The surface we are looking at is mostly helical, with a stretch of loop, and it mixes hydrophobic side chains with acidic ones. It belongs to an Hpt domain-containing protein from Clostridia, and the binder covering it is a nanobody. Every structure and outcome here comes from computational prediction, so real binding may differ.

Here is the target: MKENLVKLQNWGCDVEGALPRLINDEDFLLECIEQVSGDPAFEALGECLEKKDTEGAFEAAHSLKGIIANTGITPLFDIIVKIVEPLRLGEADGLEAYYKELLEKRSELQKVLGE

And here is the starting nanobody: QVQLQESGGGLVQAGGSLRLTCALSERNPSIRAMGWFRQPPGKEREFVASLSLSTGSTHYTDSVKGRFTISRDNAENTLYLQMNSLKTEDTAVYYCAAVGLLRGGILRILDYWGQGTQVTVSS

Numbering runs sequentially along each chain, with no antibody scheme. Each candidate makes one edit to the parent sequence, meaning the best design so far.

We begin with V99N in CDR3, where the valine rests against the target's L22, I23 and F28. Predicted binding drops sharply. Asparagine reaches the same residues, but it probably pays for burying a polar amide among hydrophobic side chains. We keep valine.

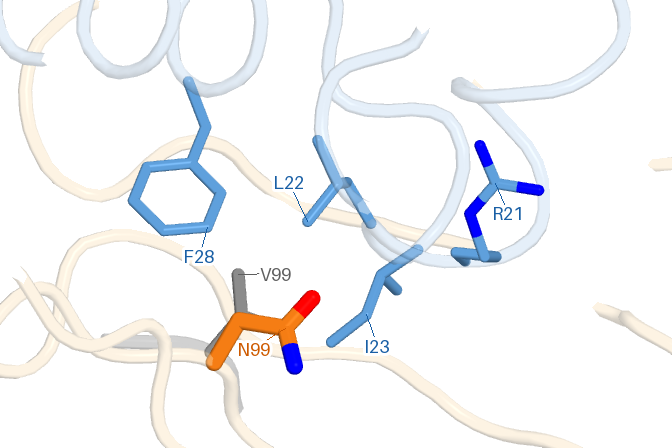
V99N beside target R21, L22, I23 and F28, with the old side chain gray, the new one orange and the target's residues blue. The close-ups each come from a single predicted structure, whose polar contacts are dashed; the text follows the consensus of the predictions, so the two can differ.

Two positions along comes L101Q. The leucine lies against the target's F28, C32 and Q35. With the parent sequence as reference, predicted affinity decreases. Glutamine keeps F28 and hydrogen-bonds to Q35 but gives up C32, while the binder's R103 loses its salt bridge to target D39. The new bond apparently cannot cover those losses, so leucine stays.

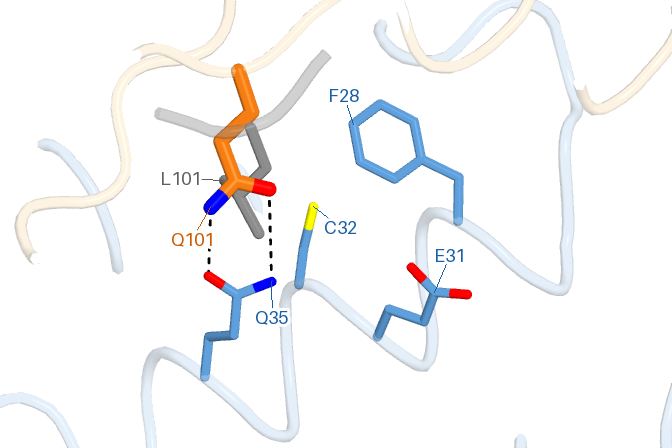
L101Q with target F28, E31, C32 and Q35.

R103L replaces that arginine, which hydrogen-bonds to the target's Q35, both side chain and backbone, and pairs with D39. This candidate comes out behind in modelled affinity and is set aside. Leucine only leans on Q35, and losing a positive charge beside an acidic surface is a plausible cost.

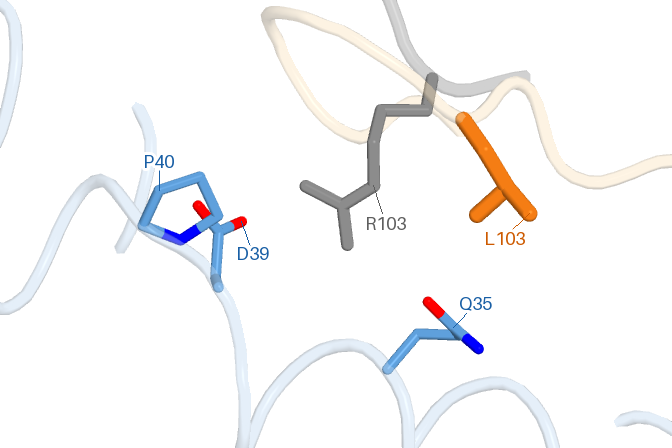
R103L with target Q35, D39 and P40.

At the base of CDR3, A97W changes an alanine that just grazes the target's I23. The prediction is a much worse binder. No reliable pose emerges, so we have no new contacts to read, but tryptophan may simply be too large here. Alanine remains.

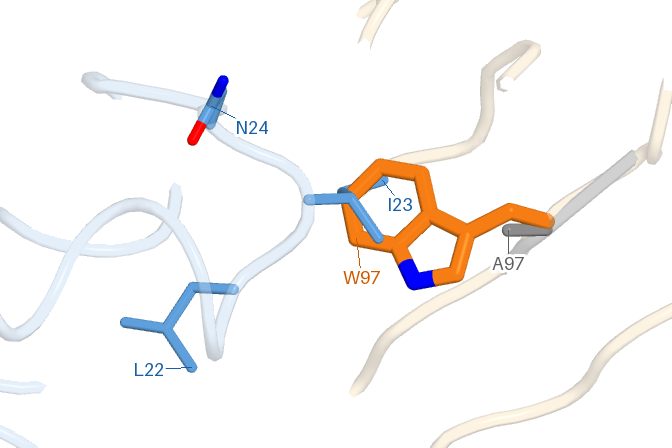
A97W laid onto the earlier design's pose, with target L22, I23 and N24.

Over in CDR1 we try R32S. The arginine lies on the target's F28 and forms a salt bridge with E31. No real effect on affinity is expected. Serine still touches F28 and hydrogen-bonds to E31, and the binder's R103 trades D39 for E31, which may compensate. The parent sequence stands.

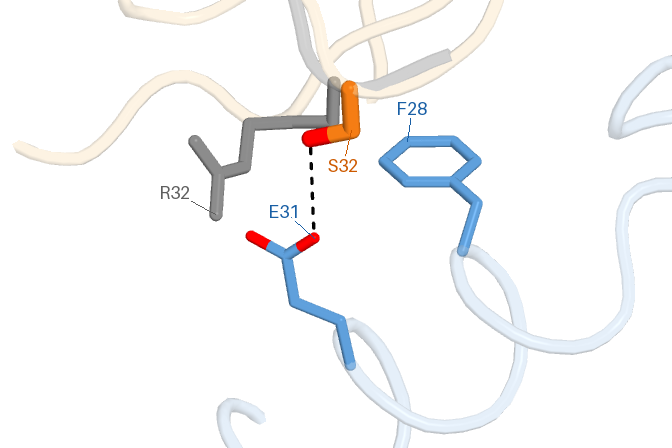
R32S with target F28 and E31.

L51I, in CDR2, alters a leucine that only brushes the target's D25. Binding holds steady in the model. Isoleucine is just as marginal a contact, so the interface probably has little to notice, and we keep leucine.

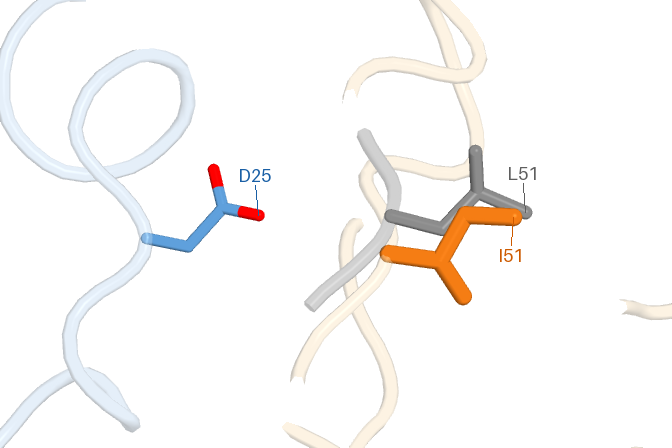
L51I with target D25.

Back in CDR1, A33V changes an alanine sitting on the target's I23 and D25. Predicted affinity increases over the parent sequence. Valine holds those contacts and also reaches F28, likely filling a little space in the hydrophobic patch. The gain comes even though the binder's T55 and S57 lose their hydrogen bonds to target D27. We carry A33V forward.

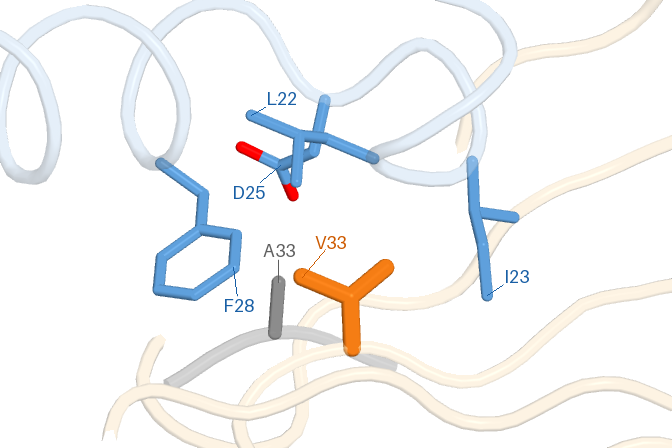
A33V with target L22, I23, D25 and F28.

Now take I106Y in CDR3, where the isoleucine makes only glancing contact with the target's S63. The candidate comes out ahead in computed affinity. Tyrosine spreads across A41, A44, A60 and S63 of the target. Such small side chains presumably leave a shallow hollow that a broad ring can cover. I106Y joins the parent sequence.

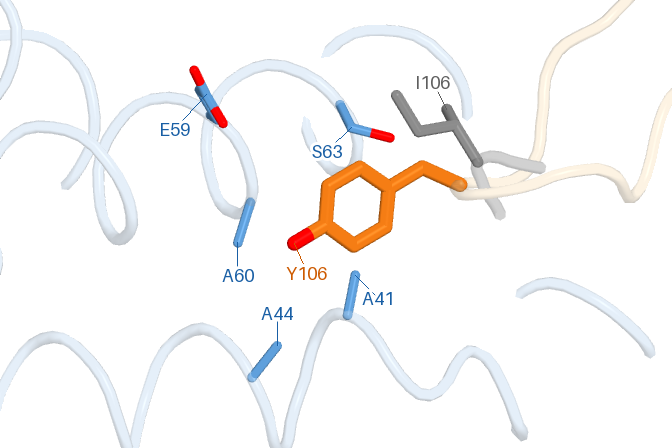
I106Y with target A41, A44, E59, A60 and S63.

N28D puts a negative charge on a CDR1 position that has no lasting contact with the target. By the prediction, this is probably a neutral change. Aspartate finds no partner either, and we leave it out.

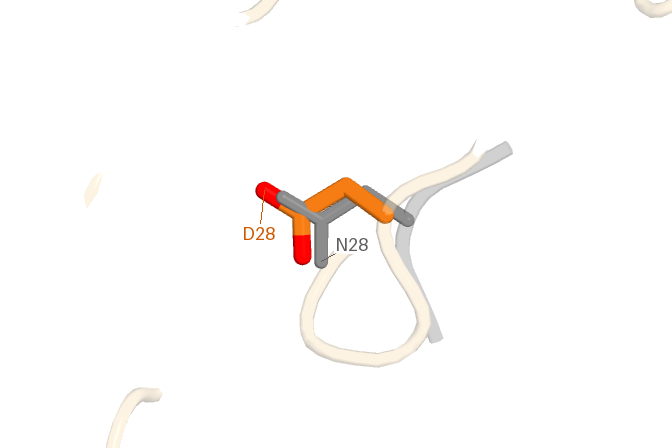
N28D, with no target residue close enough to draw.

R108E reverses the charge of a CDR3 residue that skims the target's I67. The expected effect on affinity is negligible. Glutamate skims I67 too, although the binder's L107 loses touch with target D39, and its I109 with target N70. Charge seems to matter little at this position, and arginine stays.

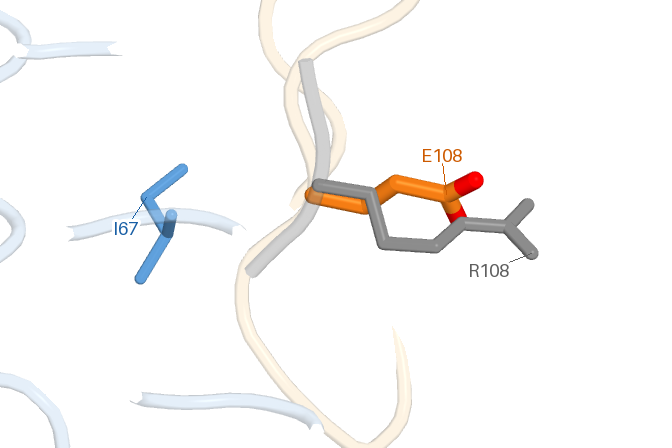
R108E with target I67.

P29D replaces a CDR1 proline that makes no consistent contact with the target. Modelled binding stays level. The aspartate also stays clear, which suggests this stretch of loop contributes little directly. The parent sequence is unchanged.

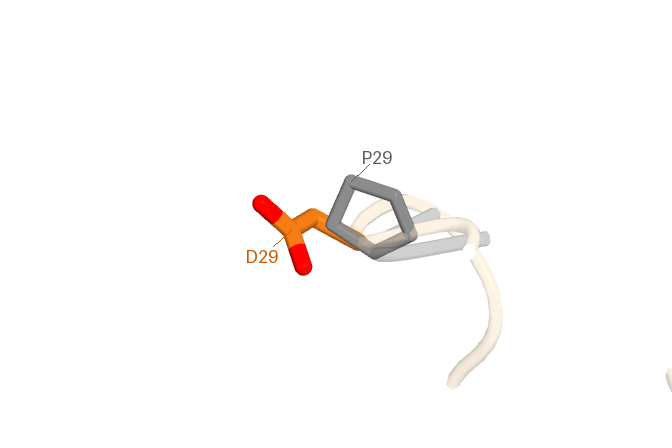
P29D, with no target residue near enough to show.

With R103K we revisit an arginine that, in the current parent sequence, forms a salt bridge with the target's E31 and a hydrogen bond with Q35. Predicted affinity increases. Lysine simply rests on Q35, while the binder's Y106 gains target P40 and its L107 gains a backbone hydrogen bond to target D39. Leucine also rested on Q35 and fared worse, in an earlier parent, so that contact does not explain the result. Perhaps lysine keeps a useful charge while letting the loop settle. We adopt R103K.

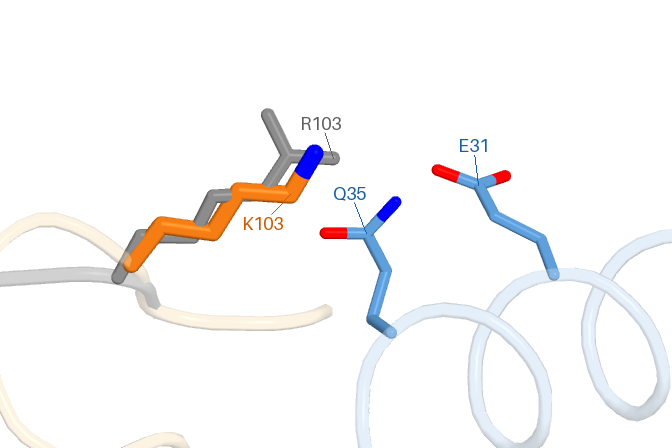
R103K with target E31 and Q35.

Y106I restores the original residue in place of a tyrosine that now covers the target's P40, A41, A44, A60 and S63. In predicted affinity, it comes out behind. Isoleucine reaches only S63, and the backbone bond from binder L107 to target D39 disappears. The ring may both cover the surface and steady the loop, and we keep it.

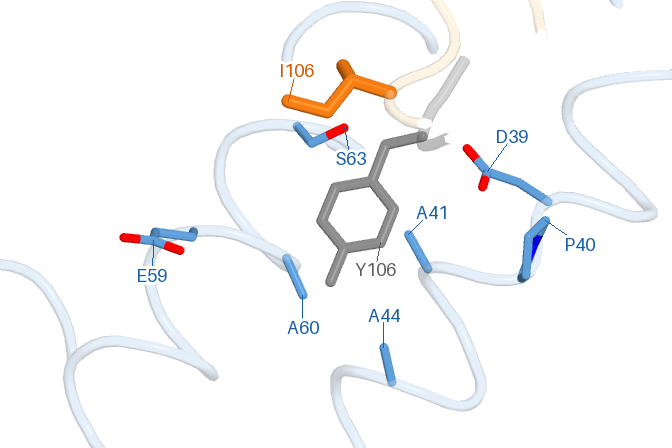
Y106I with target D39, P40, A41, A44, A60 and S63.

Y106Q swaps the same tyrosine, on the same patch, for a flexible polar side chain. The model points to a worse binder. Glutamine likewise touches only S63, and the same backbone bond is lost. Polarity alone seems no substitute for the ring's breadth, so tyrosine stays.

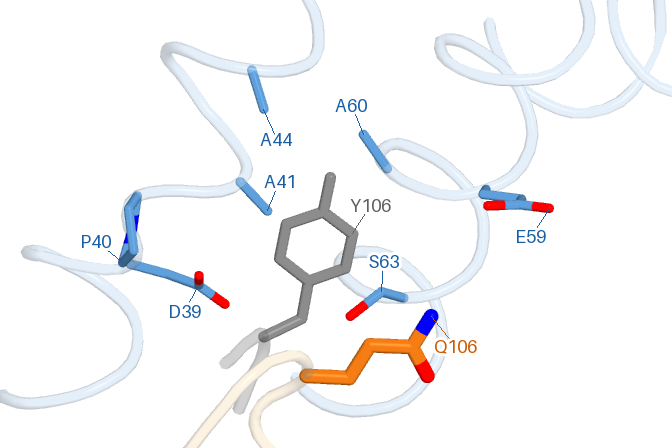
Y106Q with target D39, P40, A41, A44, A60 and S63.

In CDR2, S50F changes a serine that sits against the target's I23. The predicted effect on affinity is strongly detrimental, and the model cannot place the binder with confidence. As with tryptophan at 97, a large ring probably crowds the space that I23 needs. We retain serine.

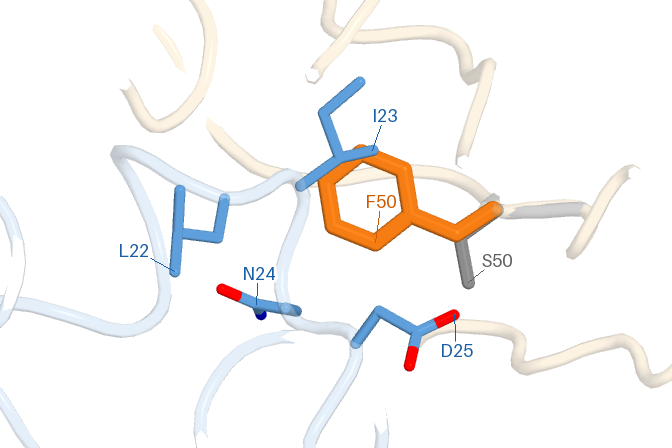
S50F laid onto the earlier design's pose, with target L22, I23, N24 and D25.

L101A shortens the leucine that spans the target's F28, C32 and Q35. Binding drops, according to the model. Alanine keeps only F28, and the binder's I109 comes away from target L22 and I67. Together with the glutamine result, this suggests the position needs both reach and hydrophobicity. Leucine stays.

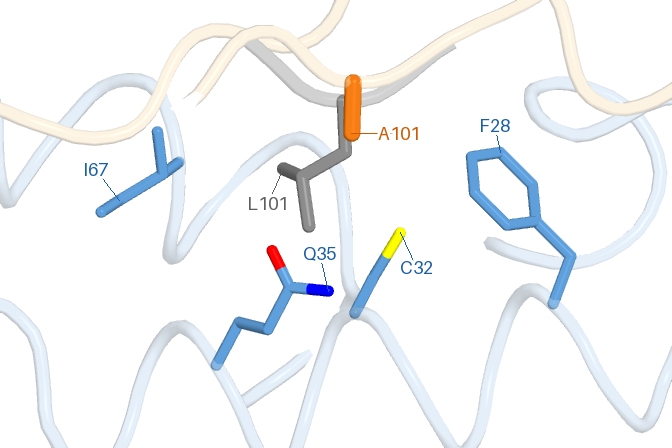
L101A with target F28, C32, Q35 and I67.

S52I changes a CDR2 serine lying lightly against the target's D25. Relative to the parent sequence, computed affinity decreases. Isoleucine presses more firmly on D25, but a hydrocarbon may shield that carboxylate from water while offering it no hydrogen bond. We stay with serine.

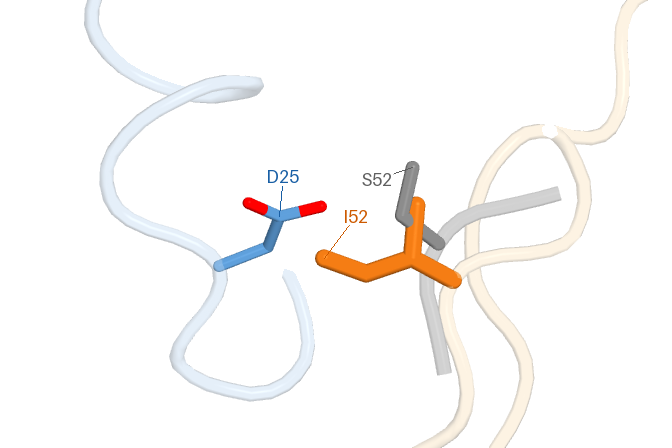
S52I with target D25.

G35S adds a side chain to a CDR1 glycine that hardly meets the target's I23. We get what is probably a far worse binder, going by the prediction. Serine does contact I23, but the binder's A97 loses I23, its V99 loses target L22, and its I109 loses target N70. Even this small addition seems to prop the interface apart, and glycine remains.

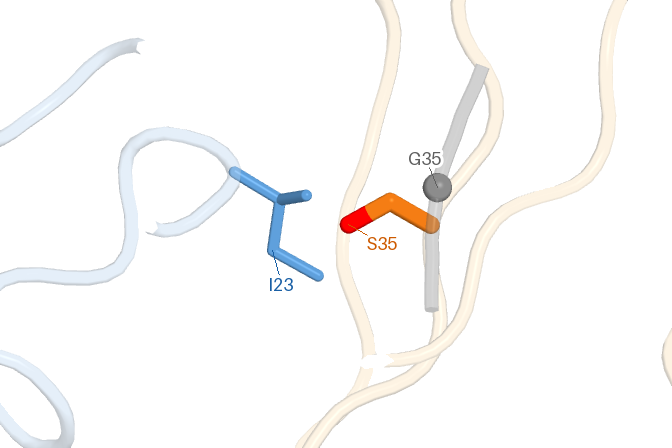
G35S with target I23.

The best design overall therefore carries A33V, I106Y and R103K. It has a confidently modelled interface and is predicted to bind far better than the starting nanobody.

Here is its sequence: QVQLQESGGGLVQAGGSLRLTCALSERNPSIRVMGWFRQPPGKEREFVASLSLSTGSTHYTDSVKGRFTISRDNAENTLYLQMNSLKTEDTAVYYCAAVGLLKGGYLRILDYWGQGTQVTVSS

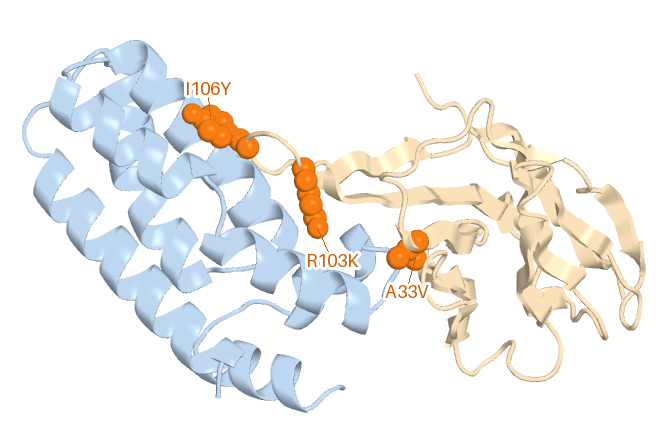
The whole final complex, target pale blue and binder pale orange, with the side chains changed from the start shown as orange spheres.

So what does this target want? The predictions favor a close hydrophobic fit over its L22, I23 and F28, with valines at binder positions 33 and 99 and a leucine at 101 reaching toward target C32. The binder's F37 and F47 also meet target I23, and its L107 and I109 meet target I67, though these were never varied. At binder position 106, the predictions favor a broad aromatic ring over the target's small residues from P40 to S63. At 103 they favor a positive side chain, with lysine ahead of arginine.

They argue against adding bulk at binder positions 35, 50 and 97, where small residues appear to make room for target I23. They also argue against polar amides at 99 and 101, shortening 101, and a hydrophobic branch at 52 beside target D25. The edits at binder positions 28, 29, 32, 51 and 108 made little predicted difference. What the modelled surface rewards most is a snug nonpolar fit, with space left for the target's I23.